# Fitting a minibinder to ribose-5-phosphate isomerase A

This site on ribose-5-phosphate isomerase A from Neisseria meningitidis poses a problem of mixed chemistry. Acidic and basic side chains lie among hydrophobic groups and loop backbone, so a binder must cover nonpolar surface without stranding charges or hydrogen-bonding groups. All structures and outcomes here come from computation, with none measured by experiment.

Target sequence: MTTQDELKRIAAEKAVEFVPENEYIGIGTGSTINFFIEALGKSGKKIKGAVSTSKKSSELLAQYDIPVVSLNEVSGLAVYIDGADEVNHALQMIKGGGGAHLNEKIVASASEKFVCIADESKYVSRLGKFPLPVEVVESARSLVSRKLLAMGGQPELRIGYTTFYGNQIVDVHGLNIDQPLTMEDEINKITGVLENGIFARDAADVLILGTEEGAKVIYPCQG

Starting binder, 87 residues: QEEERFFRFASRFSRELFGDDDDDDDERRARFPLNRMFNRTLFKGRFDRGALEEEFEEAYEEVEELLSEEKLELFEELAEEFLEHFQ

Here is the predicted structure of the unmutated complex.
């Protein structure tokens, strides 16, 4: 019986093959990424440095002597490696369960290629079972919530949580995300929203799924 | 003032139980039942101890399979402490 952690590790280990040598790369956050950093560090592969999306990822990279640099110190990133809360067949995603989706989308937009790593339970035919995180300016949370309600969602404030940038998150349950790119744009047009967790504009170029039969590499539109 | 006090204790509860950064998928999912309970309580405005005990019991049942034994013990400790501040 293969555990979820074992599936995450399978995907993470395969992802090392997608890291070019002597380049700057972006590194996400989460348990799947912790496995990736471990695998990268043990591989002996040499990179110029990494832009991290969290303090925890930065600390782990440092343990493996991988230089951590600021996005402001580089002109771009060759590849971004990160997980997702959900990923569909077009490799569009929901991210932000850990509250870092604004930072993650910034890093993704600076990267030439986005490689998503996930266990197979994250691969879905339709986005939206996982509640959609929406980062909001504190003073606008009620306004944004009312607009999200009018769009058919069920907004809930993430109580006790403050993002890296000092903002709040409204998690939107039950939203019908048939058209992810359209929904991403419509939510981002709401004044007071900084960023939502739909990654349809910055979708993955490659998905690596950990399965009981090993790592499976999936490209957009392969069904 | 009871609403504001509830919000402060709920915020502290969440921060102590889950921390700032949560890498475990099950713990991430466990936030939703608790957060729903807090949001529902704030909407209803019912802050008496009996109502809150029922809400915490419901939340516990939803997170029981998602949290470690250590976290379930912490949940119970935090809930008991929380309830001491409400009548």
């Amino acid at each position: 019986m293969t555990t979820q952690d074992e599936l995450k590790r399978i995907a993470a280990e395969k992802a090392v093959e997608f890291v070019p040598e002597n380049e700057y790369i972006g590194i996400g956050t989460g348990s799947t990424i912790n496995f990736f950093i471990e695998a990268l560090g043990k591989s002996g592969k040499k990179i110029k440095g990494a832009v991290s999306t969290s303090k925890k990822s930065s600390e782990l990279l440092a343990q493996y002597d991988i230089p951590v640099v600021s996005l402001n110190e580089v002109s771009g990133l060759a590849v971004y490696i990160d997980g997702a809360d959900e990923v569909n067949h077009a490799l569009q995603m929901i991210k932000g369960g850990g509250g870092a989706h604004l930072n993650e989308k910034i890093v993704a937009s600076a990267s030439e290629k986005f490689v998503c790593i996930a266990d197979e339970s994250k691969y879905v035919s339709r986005l939206g079972k996982f509640p959609l995180p929406v980062e909001v300016v504190e003073s606008a949370r009620s306004l944004v919530s009312r607009k999200l309600l009018a769009m058919g969602g069920q907004p809930e404030l993430r109580i006790g949580y403050t993002t890296f940038y000092g903002n709040q998150i409204v998690d939107v349950h039950g939203l019908n995300i048939d058209q992810p790119l359209t929904m991403e744009d419509e939510i981002n047009k709401i004044t007071g929203v900084l960023e939502n967790g739909i990654f349809a504009r910055d979708a993955a170029d490659v998905l690596i799924l950990g399965t009981e039969e090993g790592a499976k590499v999936i490209y957009p539109c392969q069904g | 003032q009871e609403e504001e006090r509830f919000f402060r204790f709920a915020s502290r509860f969440s921060r102590e139980l889950f921390g700032d950064d949560d890498d475990d998928d099950d713990e991430r999912r466990a936030r939703f039942p608790l957060n729903r309970m807090f949001n529902r309580t704030l909407f209803k405005g019912r802050f008496d101890r009996g109502a809150l005990e029922e809400e915490f019991e419901e939340a516990y049942e939803e997170v029981e399979e998602l949290l470690s034994e250590e976290k379930l013990e912490l949940f119970e400790e935090l809930a008991e402490e929380f309830l001491e501040h409400f009548q």

Each trial is compared with the baseline, the best design up to that point. Swaps are always in the binder, and target residues are identified as such.

## Trial 1: Ser14Ala

Ser14Ala gives slightly higher predicted affinity and is kept. In helix 1, serine hydrogen-bonds to the backbone of target Ile159, whereas alanine only grazes target Ile159 and Gly160. Alanine's preference for helices may outweigh the lost bond.

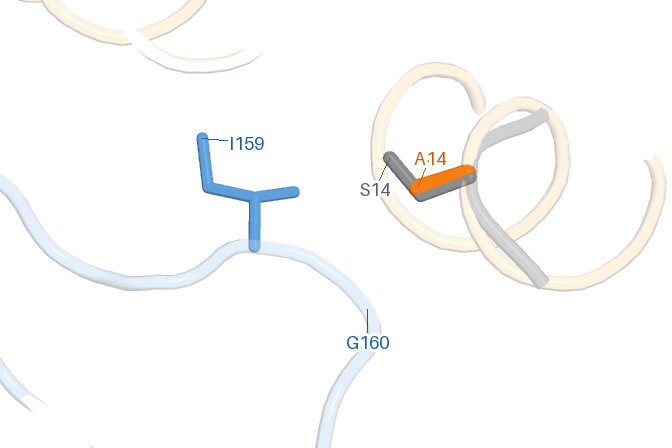
Ser14Ala, with the old side chain gray, the new one orange, and target Ile159 and Gly160 blue. The close-ups each come from a single predicted structure, whose polar contacts are dashed; the discussion ignores those that don't recur across predictions.

## Trial 2: Ala14Val, Arg28Tyr, Phe32Met, Asn35His

With these swaps, predicted affinity is far lower, and the baseline stands. Beforehand, helix 2 pairs Arg28 with target Asp85, rests Phe32 against target Phe130 and Pro131, and bonds Asn35 to the backbone of target Leu157 and Ile159. The variant cannot be placed reliably, so its contacts are unknown and no single swap can be blamed.

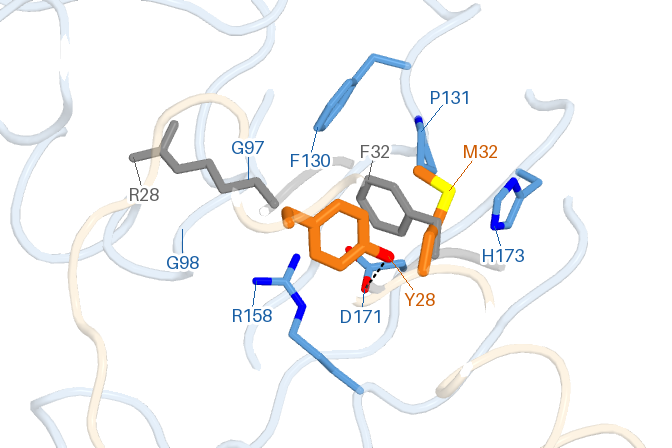
Arg28Tyr and Phe32Met near target Gly97, Gly98, Phe130 and Pro131.

## Trial 3: Ser11Glu, Glu16Arg, Phe32Pro, Phe38Leu

This set leaves predicted affinity about the same and is not adopted. Pro32 gives up the ring's contacts with target Phe130, Pro131 and Asp171. Glu11 settles against target Gly160, Leu38 still meets target Ile159, and position 16 stays off the interface. A new hydrogen bond from binder Asp22 to target Tyr161 may help offset the loss.

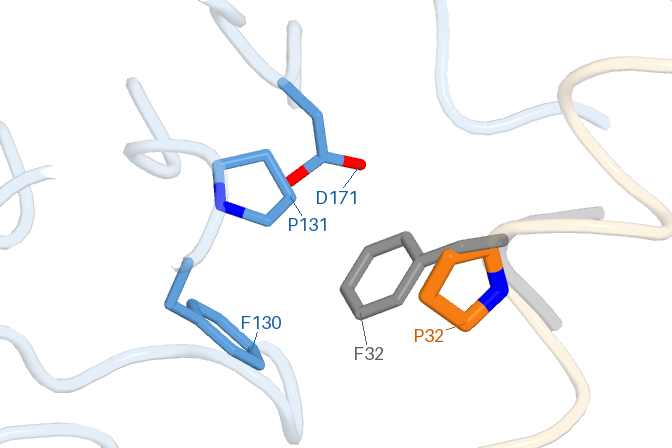
Phe32Pro beside target Phe130, Pro131 and Asp171.

## Trial 4: Ser11Asp, Phe43Arg

Predicted affinity is higher with Ser11Asp and Phe43Arg, and both enter the baseline. Where serine only brushes the target loop, Asp11 hydrogen-bonds to the backbone of target Gly160, and binder Arg15 gains a bond to target Thr162. In helix 2, Arg43 replaces an unengaged ring and just reaches target Glu156, a complementary charge. Either swap could account for the gain.

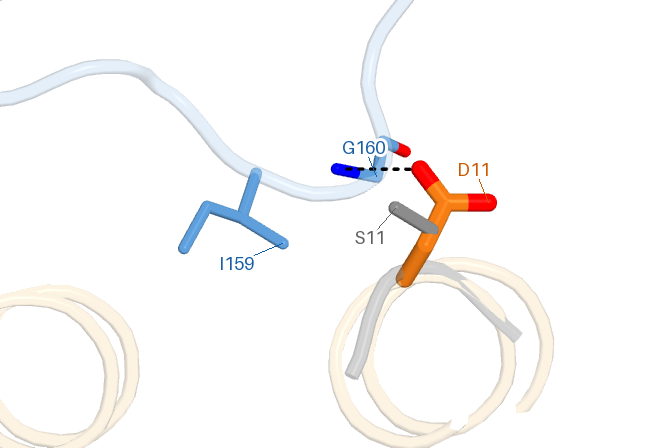
Ser11Asp beside target Ile159 and Gly160.

## Trial 5: Arg28Ile, Phe38Leu

Arg28Ile and Phe38Leu together yield slightly higher predicted affinity and carry forward. Ile28 loses the salt bridge to target Asp85 and the contact with target Gly98 but stays against target Gly97. Leu38 keeps target Ile159 covered. The bridge may be worth little once the cost of stripping water from its charges is paid.

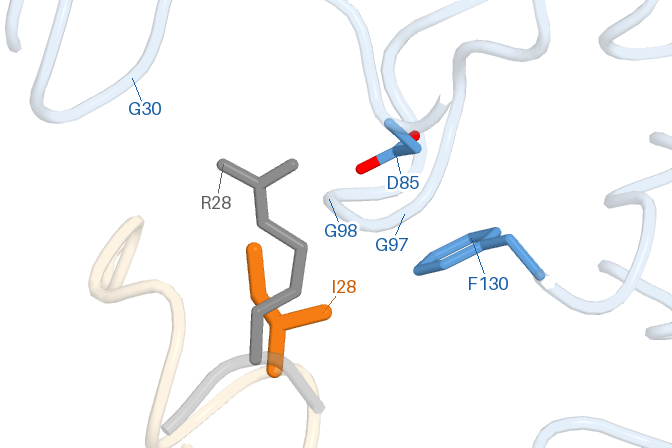
Arg28Ile among target Asp85, Gly97, Gly98 and Phe130.

## Trial 6: Asp11Ser, Phe32Tyr, Thr41Ile, Asp48Gly

Predicted affinity hardly moves with these swaps, and none is kept. Tyr32 retains the ring's contacts and adds a hydrogen bond to target Arg158, while Ser11 forfeits the backbone bond to target Gly160. These effects may cancel. Positions 41 and 48 make no lasting contact before or after.

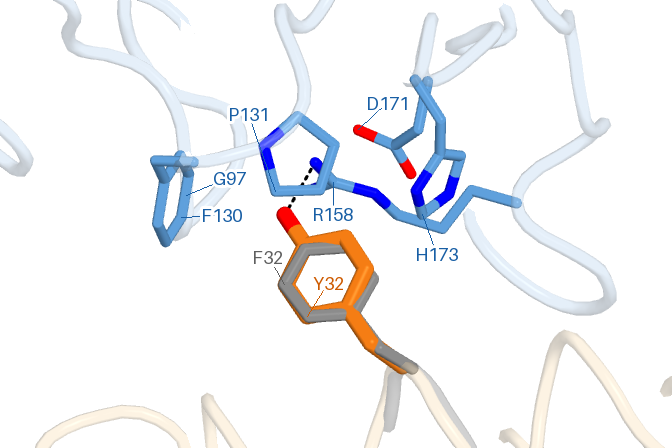
Phe32Tyr with target Phe130, Pro131, Arg158 and Asp171.

## Trial 7: Asp11His, Phe32Trp, Arg36Tyr, Asn39Lys

This combination has far lower predicted affinity and is dropped. It replaces Asp11 and Asn39, which bond to the backbone of target Gly160 and Leu157 respectively, along with Phe32 and Arg36, which lie against target Phe130 and Glu156. Crowding by larger side chains is plausible, but there is no dependable model of the complex to show it.

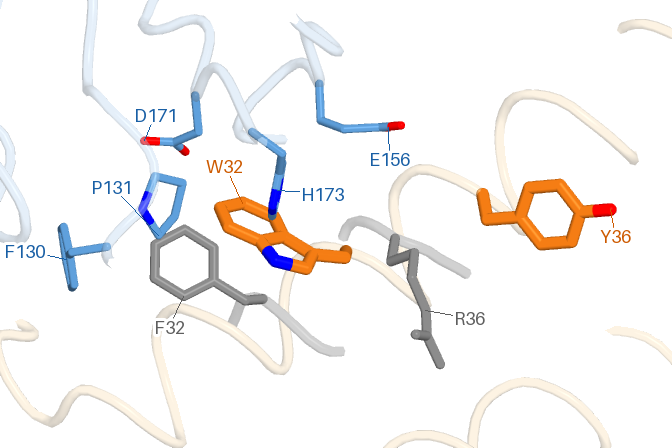
Phe32Trp and Arg36Tyr near target Phe130, Pro131 and Glu156.

## Trial 8: Asp20Asn, Asn35Asp, Phe47Tyr, Glu65Pro

These swaps bring higher predicted affinity and form the new baseline. Asp35 keeps the backbone bond to target Ile159, loses that to target Leu157, and sets a negative charge against target Arg158, though also near target Asp171. Binder Ile28 now reaches target Phe130. Asn20 and Tyr47 in loops and Pro65 in helix 3 have no stable target contact. Charge attraction at position 35 may help, but it is not tested alone.

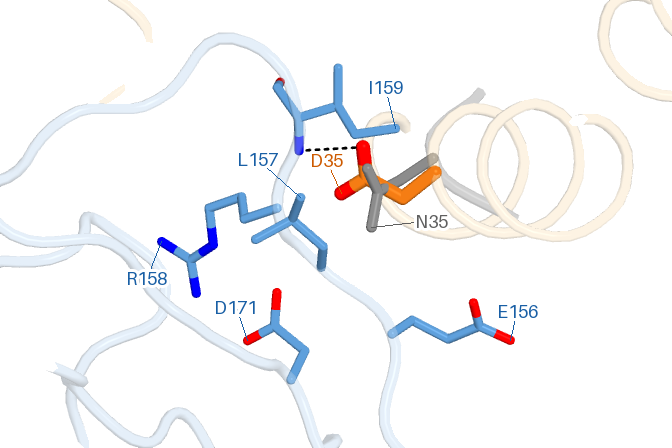
Asn35Asp with target Leu157, Arg158, Ile159 and Asp171.

## Trial 9: Asp11Glu, Leu38Phe, Glu64Arg

Predicted affinity edges higher with this trio, which is retained. The longer Glu11 trades a backbone hydrogen bond for packing along target Ile159 and Gly160. The restored Phe38 meets target Ile159 as leucine does, and position 64 in helix 3 stays clear of the target. Fuller coverage of that isoleucine could explain the small gain.

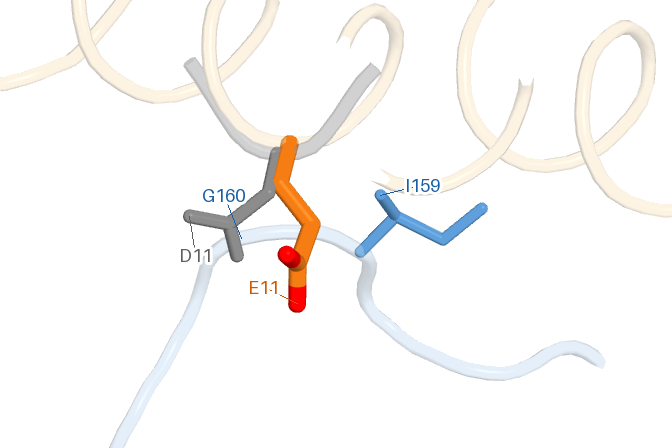
Asp11Glu beside target Ile159 and Gly160.

## Trial 10: Asp22Val

Asp22Val alone makes predicted affinity slightly higher and joins the baseline. The loop aspartate has no consistent partner, and valine only skims target Gly98, so contacts explain little. Removing a charge from a run of aspartates may ease repulsion within the binder.

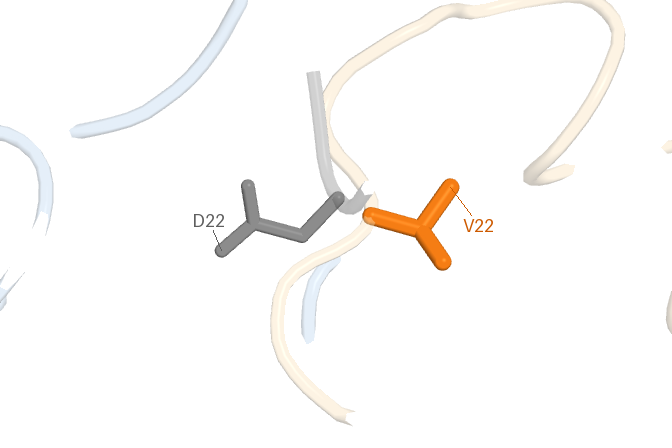
Asp22Val, with no target residue close enough to be drawn.

## Trial 11: Asn20Asp, Ile28Arg, Val63Ile

Under these swaps, predicted affinity is essentially unchanged, so the baseline stays. In that baseline Asn20 now lies against target Tyr161 and bonds to the backbone of target Thr162. Asp20 keeps only a faint touch on the tyrosine. Arg28 recovers the bridge to target Asp85 but leaves target Phe130, and position 63 makes no contact. Gains and losses appear to balance.

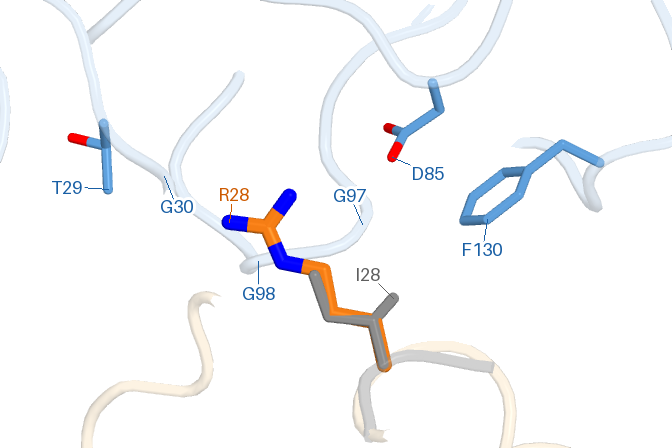
Ile28Arg among target Asp85, Gly97, Gly98 and Phe130.

## Trial 12: Phe38Leu

Phe38Leu by itself leaves predicted affinity level and is not taken up. Both side chains sit against target Ile159, suggesting that an aliphatic group serves this helix 2 position as well as a ring.

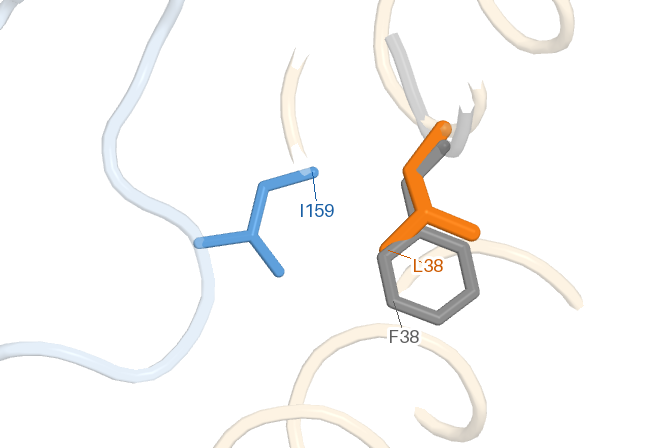
Phe38Leu beside target Ile159.

## Trial 13: Gln1Ser, Asn20Asp

Gln1Ser with Asn20Asp makes no appreciable difference to predicted affinity, and neither is kept. Position 1 is off the interface. Asp20 loses hold of target Tyr161 and Thr162, but neighboring binder Asp21 gains a salt bridge to target Lys56, so the loop may compensate by shifting.

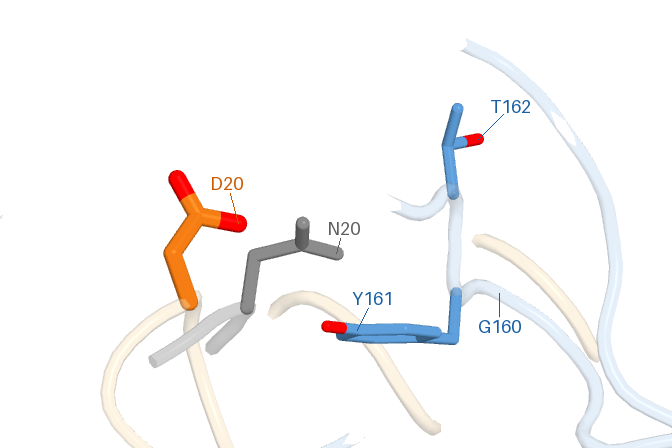
Asn20Asp near target Gly160, Tyr161 and Thr162.

## Trial 14: Arg29Gly

Predicted affinity is far lower with Arg29Gly, which is rejected. Arg29 in helix 2 leans on target Phe130, and glycine has no side chain to do so. Binder Asp23 also loses its contacts with target Gly30 and Ser31, meeting target Thr29 and Ser54 instead. Besides removing packing, glycine probably loosens the helix and displaces the preceding loop.

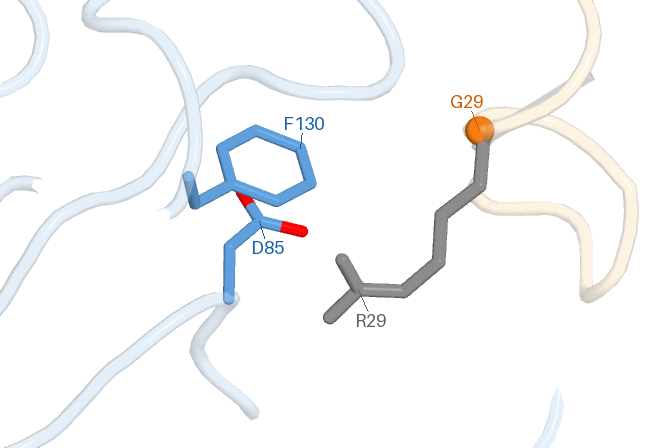
Arg29Gly near target Asp85 and Phe130.

## Trial 15: Glu11Ser, Asn20Asp, Ile28Phe, Asp35Asn

These swaps send predicted affinity far lower and are discarded. Ser11 and Asp20 lose most or all of their positions' contacts, while Asn35 regains the bond to target Leu157 but removes the charge beside target Arg158. Phe28 meets target Gly97 and Gly98 but not target Phe130, and binder Asp23 slips from target Gly30 and Ser31. The ring may fit poorly, although undoing earlier retained swaps could matter as much.

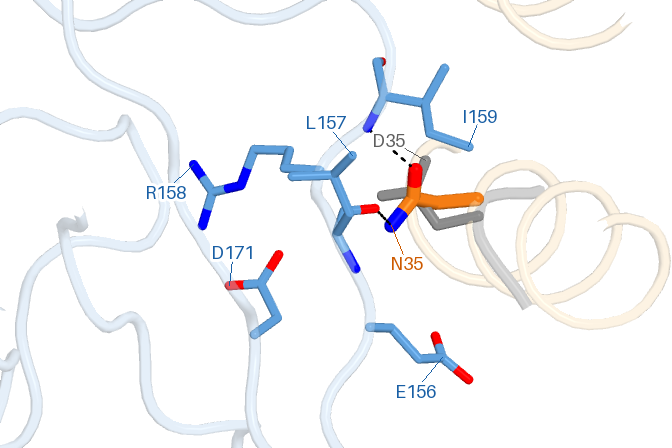
Asp35Asn with target Leu157, Arg158, Ile159 and Asp171.

## Trial 16: Ala10Leu, Arg15Thr, Arg29Val, Arg31Trp

Far lower predicted affinity follows from this set, and the baseline holds. Before the swaps, Ala10 grazes target Ile159, Arg15 meets target Gly160 and Arg29 covers target Phe130. Arg31 lies along target Arg158 despite their like charges and bonds to the backbone of target Ile159. Losing the arginines may be costly, but no trustworthy bound arrangement emerges to explain the drop.

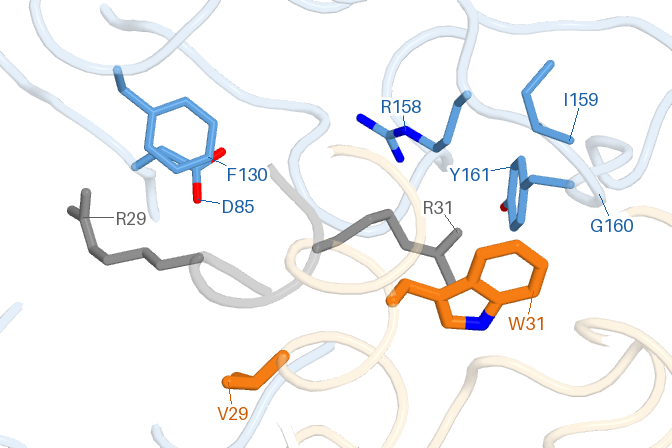
Arg31Trp and Arg29Val near target Phe130, Arg158 and Ile159.

## Trial 17: Asn20Asp, Asp35Ile, Arg43Glu, Ala59Leu

Predicted affinity is lower with these swaps, which are set aside. Ile35 touches target Arg158 and Ile159, but its side chain cannot hydrogen-bond. Glu43 loses the salt bridge that Arg43 by now makes with target Glu156, Asp20 keeps only glancing contacts, and position 59 in helix 3 has none. The lost polar pairings are a likely shared cause.

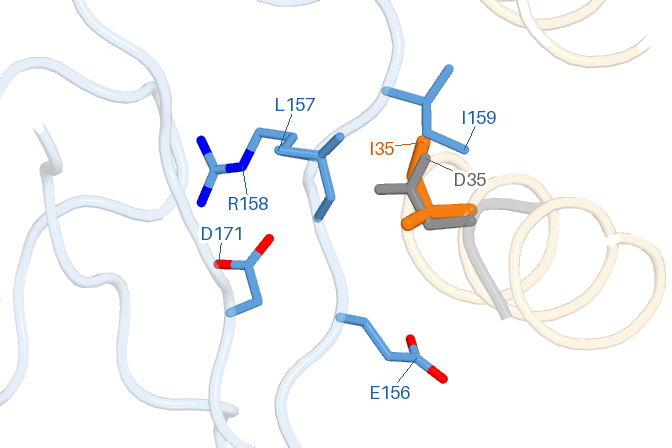
Asp35Ile with target Leu157, Arg158 and Ile159.

## The resulting design and what the predictions favor

The best design is the baseline set in trial 10, with far higher predicted affinity than the start and a confidently modelled interface. It carries Ser11Glu, Ser14Ala, Asp20Asn, Asp22Val, Arg28Ile, Asn35Asp, Phe43Arg, Phe47Tyr, Glu64Arg and Glu65Pro.

Final sequence: QEEERFFRFAERFARELFGNDVDDDDEIRARFPLDRMFNRTLRKGRYDRGALEEEFEEAYEEVRPLLSEEKLELFEELAEEFLEHFQ

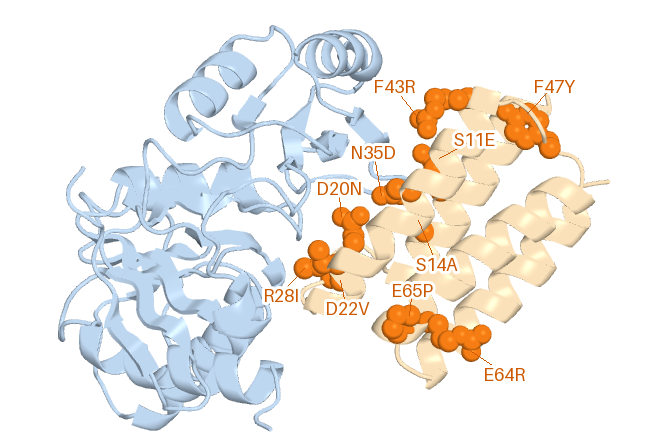
The whole complex, with the target pale blue, the binder pale orange and side chains that differ from the start as orange spheres.

The predictions favor a binder that surrounds the target loop from Glu156 to Thr162. Phe7, Glu11, a small Ala14 and either phenylalanine or leucine at 38 cover target Ile159. Polar Arg31, Asp35 and Asn39 bond to that loop's backbone, as does the more dispensable Asn20, and a positive residue at 43 complements target Glu156.

Target Phe130 is met by binder Ile28, Arg29 and Phe32. Arg29 has the clearest support, while arginine at 28 and tyrosine or even proline at 32 are tolerated alongside other swaps. Binder Asp23 pairs with target Lys56, and binder Asp25 with target Lys8 and Lys122, which suggests keeping both acidic, though neither is varied.

The predictions disfavor glycine at 29 most directly. On the weaker evidence of combined swaps, they also argue against aromatic residues at 28, tryptophan at 31 or 32, a nonpolar residue at 35 and an acid at 43.